# Mutating a nanobody at its interface with a Bacteroidales PIN toxin

The starting design was a nanobody (VHH) modelled against a largely helical face of Toxin PIN from Bacteroidales.

Target sequence: MRYLIDTNILLFYASDDFDSLTSDVLQILDDYENRIYVSSESVKEAIHLFQNNRIKTKKWKSARDIFSFIENDWGITIDYIQKEHLYTFAGLETVSGHNDPADRLIIAQAITEKMPLISSDHKFELYREYHLDFIYNKR

Starting nanobody: EVQLVESGGGLVQPGRSLTLSCAASGSISSISQMGWYRQAPGKQRELVAAIKLVSTNYADSVKGRFTISRDNAKNSIYLQMNSLRPEDTALYYCARLKNIYTPYAYWGQGTQVTVSS

Residues are numbered sequentially along each chain, not by an antibody scheme. The binder's CDR1 loop hydrogen-bonded to target D16 and lay against target Y13 and F18. CDR2 held target D30 through backbone hydrogen bonds, while CDR3 met target N72 and D73. All structures were computed, and each effect on binding was judged from a prediction model's assessment of the interface rather than measured.

## 1. I31L, S32I and N57Q

Binder I31 rested on target Y13 and F18, binder S32 hydrogen-bonded to the target D73 backbone, and binder N57 lay against target Y32. The predicted effect of mutating all three was negative. The pose shifted: I32 took over the aromatic contacts, L31 had no stable partner, and the bonds to target D16 disappeared. A hydrophobic residue at position 32 may have pulled CDR1 out of register.

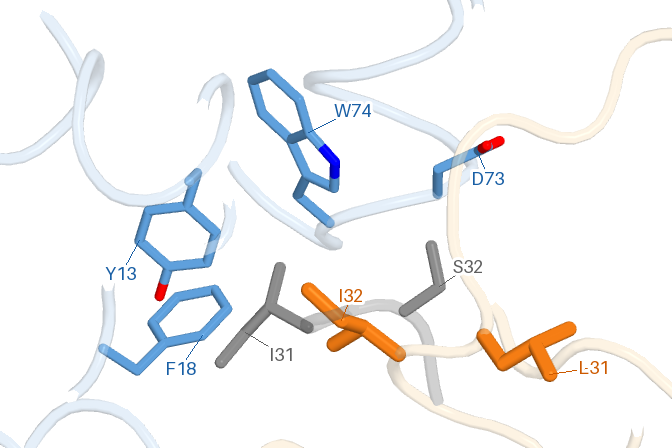
I31L and S32I near target Y13, F18 and D73, with the old binder overlaid on the new pose (old side chains gray, new orange, target residues blue). Each close-up shows one of several predicted models, with close polar atoms joined by dashes; the text counts only contacts that most of the models share.

## 2. S29M, Q33S and T56M

Binder S29 hydrogen-bonded to target D16, while Q33 contacted target Y32 and T56 grazed it. This mutant had a strongly negative predicted effect and could not be placed reliably. Losing the serine hydroxyl may have contributed, although no mutation was isolated.

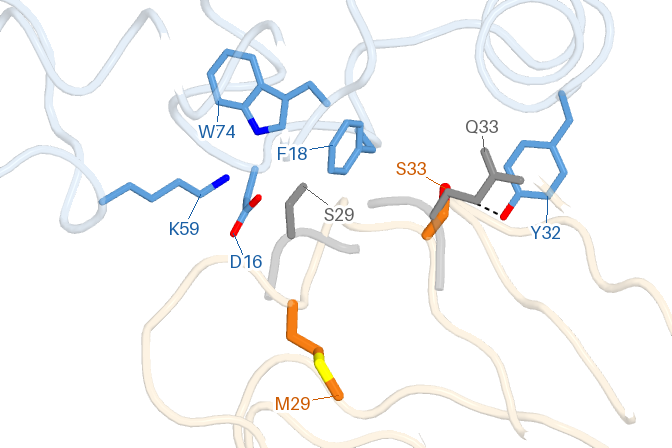
S29M and Q33S near target D16, F18 and Y32.

## 3. S32H

Histidine replaced the binder serine that bonded to the target D73 backbone. The prediction was strongly negative, with no dependable binding arrangement. The imidazole ring was probably too bulky to sit so near the target's main chain.

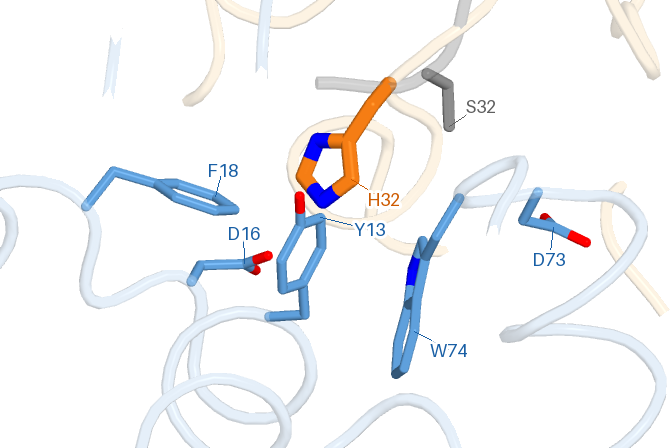
S32H among target Y13, F18, D73 and W74.

## 4. I31F and Q33D

Binder I31 touched target Y13 and F18, and binder Q33 touched target Y32. Together the mutations had a negative predicted effect. F31 reached target F12, Y13, D16, D17 and L21 but left F18, while D33 found no lasting partner. Binder S32 lost its bond to target D73, suggesting that the wider contact came at the cost of loop geometry.

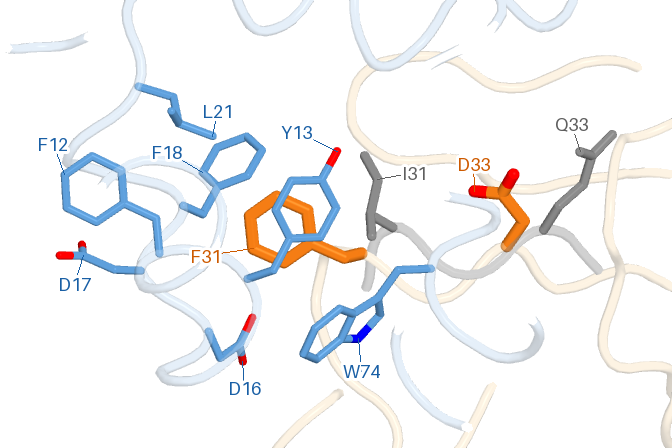
I31F and Q33D with target F12, Y13, D16, D17, F18 and L21.

## 5. N57R

Binder N57, which leaned on target Y32, became arginine. The predicted effect was neutral, and the starting design remained the incumbent. R57 kept that contact and added a salt bridge to target E33, whose benefit may have been offset by the cost of desolvating the charges.

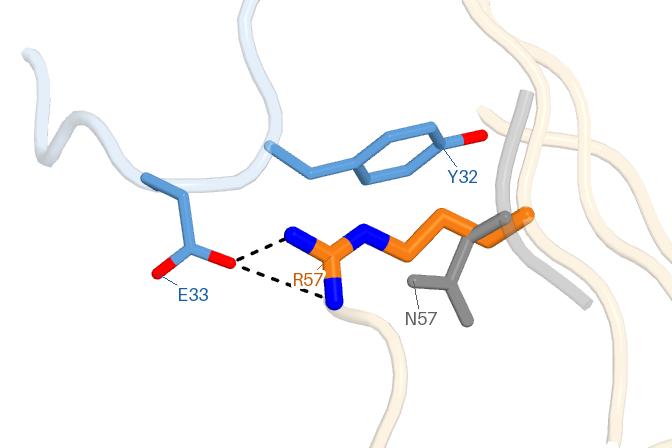
N57R beside target Y32 and E33.

## 6. V54L and S55E

Binder V54 and S55 both bonded to target D30 through their backbones, and S55 also nestled against target D30 and Y32. The predicted effect was strongly negative. No trustworthy pose emerged, plausibly because the new glutamate was repelled by the aspartate anchoring this loop.

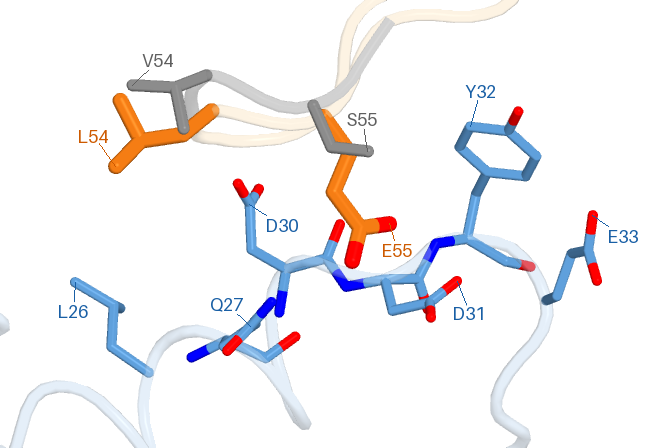
V54L and S55E overlaid on the earlier pose, near target D30, D31, Y32 and E33.

## 7. S32D

Aspartate took the place of binder S32, the partner of the target D73 backbone. A strongly negative prediction followed, and the binder's placement became uncertain. A carboxylate cannot donate a hydrogen bond as serine can, and it probably also repelled target D73.

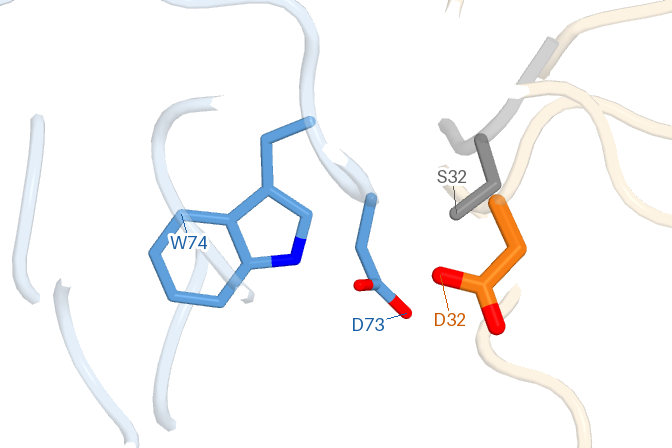
S32D beside target D73 and W74.

## 8. L53N and T56F

Binder L53 contacted target L26 and bonded through its backbone to target D30; binder T56 only brushed target Y32. The pair was strongly negative in the prediction, leaving the complex unresolved. Polar asparagine likely suited the hydrophobic patch poorly, though the added phenylalanine could also have been responsible.

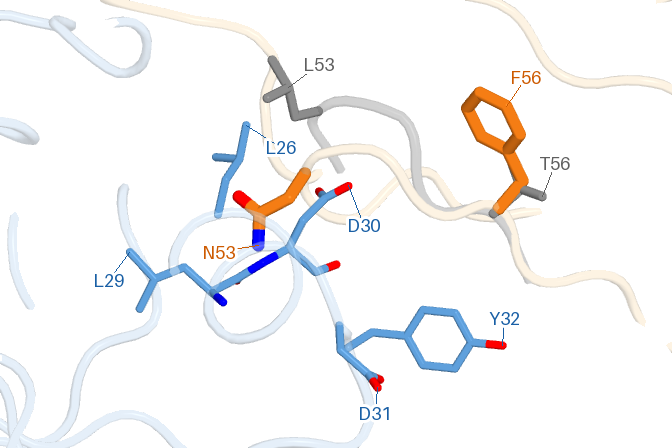
L53N and T56F overlaid on the earlier pose, near target L26, L29, D30 and Y32.

## 9. K52Y

Binder K52 hydrogen-bonded to the target L29 backbone and lay along target D30 and Y32. Tyrosine there produced a strongly negative predicted effect, without a reliable pose. A rigid, neutral ring presumably could not replace a flexible cation in this acidic stretch.

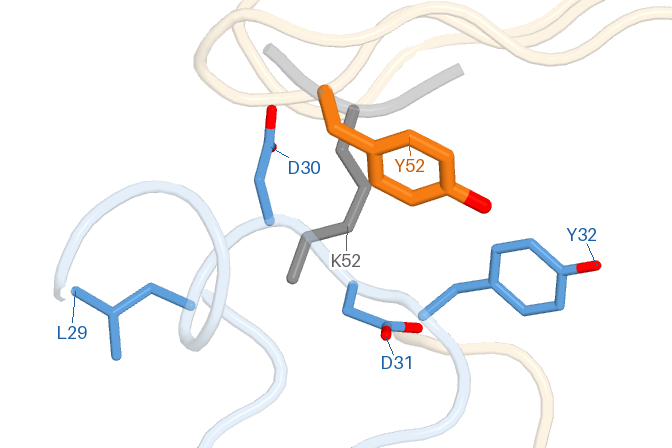
K52Y near target L29, D30, D31 and Y32.

## 10. L53F, N57K and K98R

Binder L53 met target L26 and D30, N57 touched target Y32, and K98 hydrogen-bonded to target N72. The predicted effect was positive, and this mutant became the incumbent. F53 covered both target L26 and D30, K57 added a salt bridge to target E33, and R98 preserved the lysine's contacts. Because a similar bridge was neutral in mutant 5, the larger ring was a plausible contributor, but its share was not isolated.

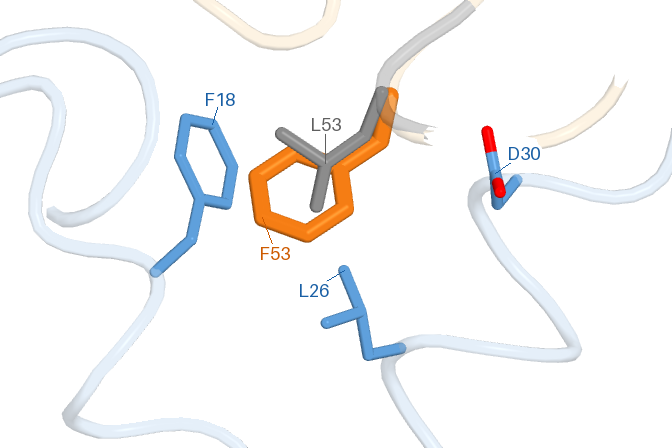
L53F with target F18, L26 and D30.

## 11. S32R, I51W and Y104I

In the incumbent, S32 bonded to the target D73 backbone, the I51 backbone bonded to target Y32, and Y104 rested on target N72. The combined predicted effect was strongly negative, and no convincing placement was found. Crowding by arginine would fit the earlier results at position 32, although either other mutation may have added harm.

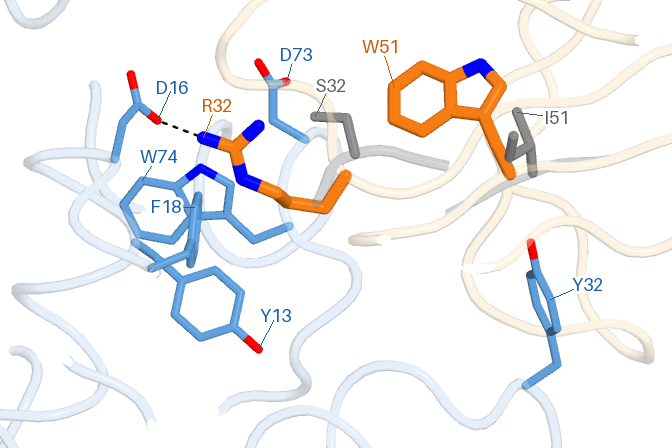
S32R and I51W near target Y32, D73 and W74.

## 12. S32G and F53A

These mutations trimmed binder S32, bonded to the target D73 backbone, and binder F53, seated on target L26 and D30. Their predicted effect was strongly negative. The binder moved, bringing A53 against target Y13, F18 and W74 and breaking the bonds to target D16, while G32 only skimmed target D73 and W74. The removed side chains had probably helped fix its orientation.

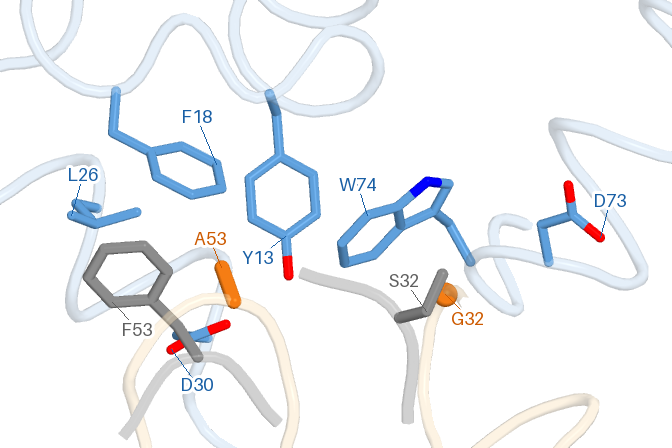
S32G and F53A with target Y13, F18, L26, D30, D73 and W74.

## 13. Q33V and F53Y

Binder Q33 lay against target Y32, and binder F53 against target L26 and D30. With a positive predicted effect, both mutations were carried forward. Y53 kept the ring's contacts, reached target F18 and hydrogen-bonded to target D19, a likely source of the gain. V33 had no consistent partner. Elsewhere, binder S27 bonded to target K59 and binder I31 reached target W74, while the bridge to target E33 was lost.

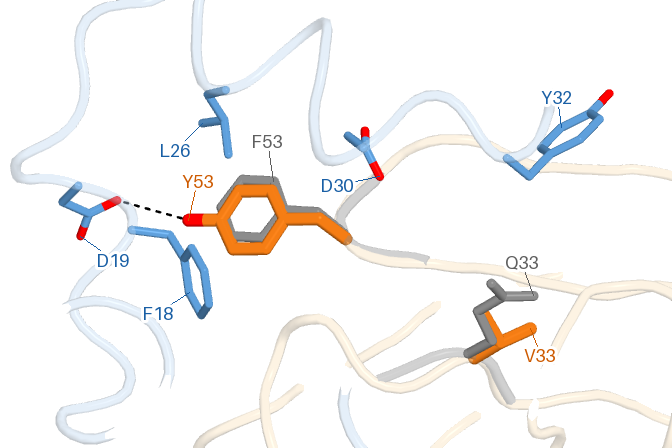
Q33V and F53Y with target F18, D19, L26, D30 and Y32.

## 14. S30L and R98H

Binder S30 held target D16 through both backbone and side chain, and binder R98 bonded to target N72. The prediction for this mutant was strongly negative. L30 touched target F18 instead, and H98 switched to the target E71 backbone. Giving up polar anchors in two loops probably outweighed these replacements.

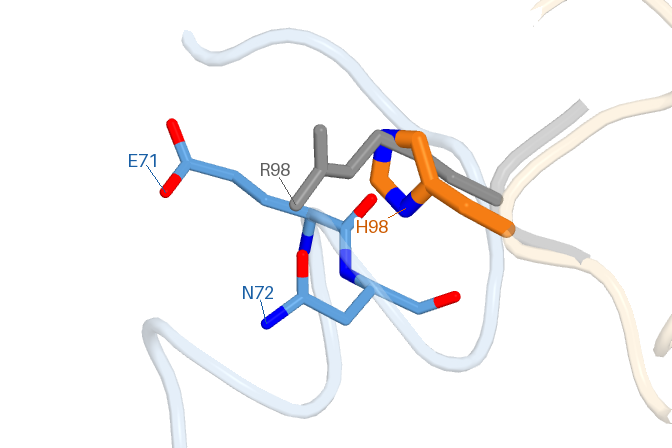
R98H beside target E71 and N72.

## 15. Y53F

This reversion removed only the hydroxyl of binder Y53, which bonded to target D19. The predicted effect was negative, so tyrosine stayed. F53 still contacted target F18, L26 and D30, but the D19 bond vanished, as did that between binder S27 and target K59. The hydroxyl therefore appeared to contribute beyond the ring's packing.

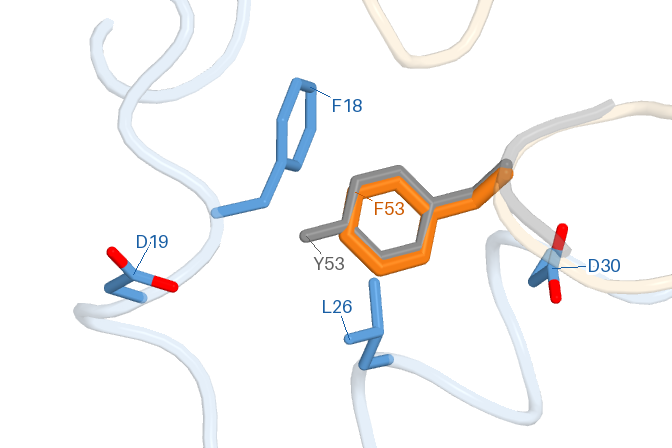
Y53F with target F18, D19, L26 and D30.

## 16. V33L

Binder V33, which had no persistent target contact, was lengthened to leucine. The predicted effect was positive, making this mutant the incumbent. L33 merely grazed target Y32, too little to explain the gain. The loops may have settled differently: the binder S29 backbone bonded to target D73 and binder I31 traded target W74 for L29, although binder S55 lost its side-chain bonds to target D30.

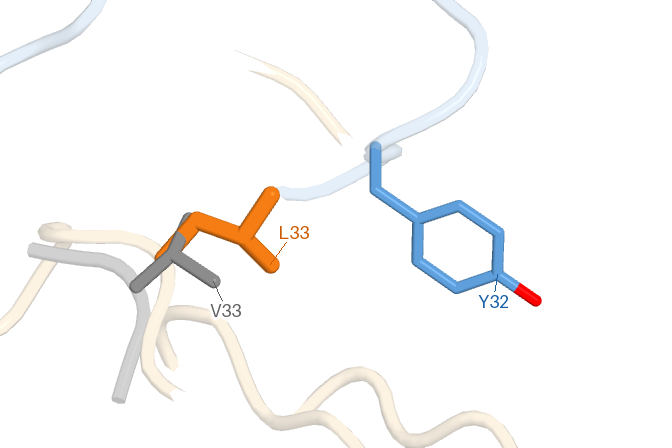
V33L near target Y32.

## 17. S55T

Binder S55 sat against target D30 and bonded to it through the backbone. Threonine was neutral in its predicted effect and was not retained. T55 added a side-chain bond to target D30 and shifted its packing to target Y32, apparently an even exchange.

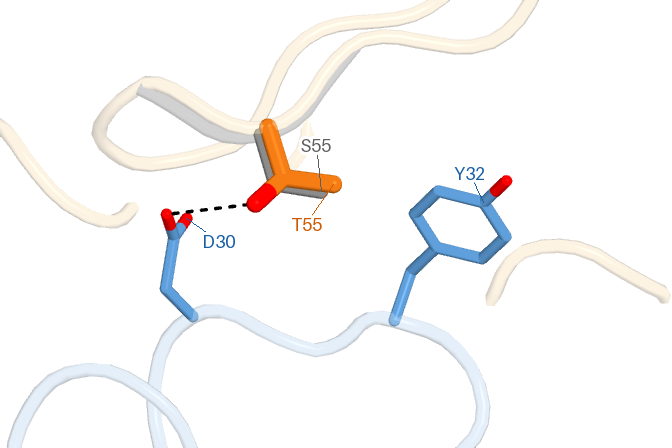
S55T beside target D30 and Y32.

## The final design and the target's preferences

Mutant 16 was the best overall, with predicted binding far better than that of the start. It carried Q33L, L53Y, N57K and K98R.

Final nanobody: EVQLVESGGGLVQPGRSLTLSCAASGSISSISLMGWYRQAPGKQRELVAAIKYVSTKYADSVKGRFTISRDNAKNSIYLQMNSLRPEDTALYYCARLRNIYTPYAYWGQGTQVTVSS

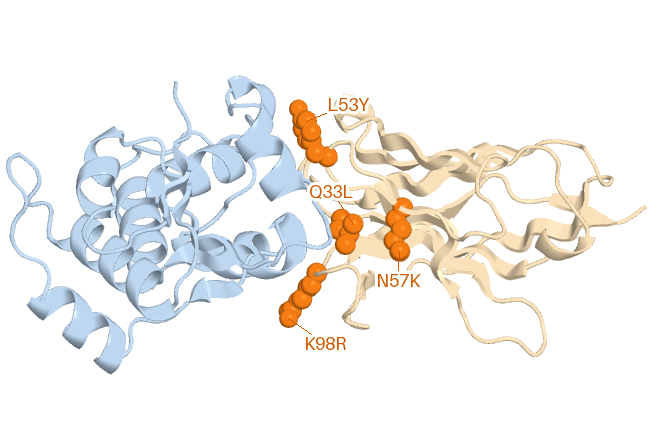
The final complex, with the target pale blue, the binder pale orange and side chains that differ from the start as orange spheres.

Its confidently modelled interface combined hydrogen bonds to target aspartates with hydrophobic packing. In CDR1, the predictions favored serines at 29 and 30 facing target D16, isoleucine at 31 against target Y13 and F18, and a small, neutral serine at 32 beside target D73. Leucine was preferred to valine at 33 despite little direct contact.

In CDR2, they favored lysine at 52, backbone bonds from positions 53 to 55 to target D30, and tyrosine at 53, whose ring covered target F18 and L26 while its hydroxyl reached target D19. In CDR3, arginines at 96 and 98 engaged the target's N72 and D73 patch.

The predictions disfavored bulk or negative charge at binder position 32 and tyrosine at 52. Combined mutations also argued, less directly, against an acid at 55, a small side chain at 53 and losing the bonds to target D16. An added salt bridge or hydrogen bond did not by itself ensure better predicted binding.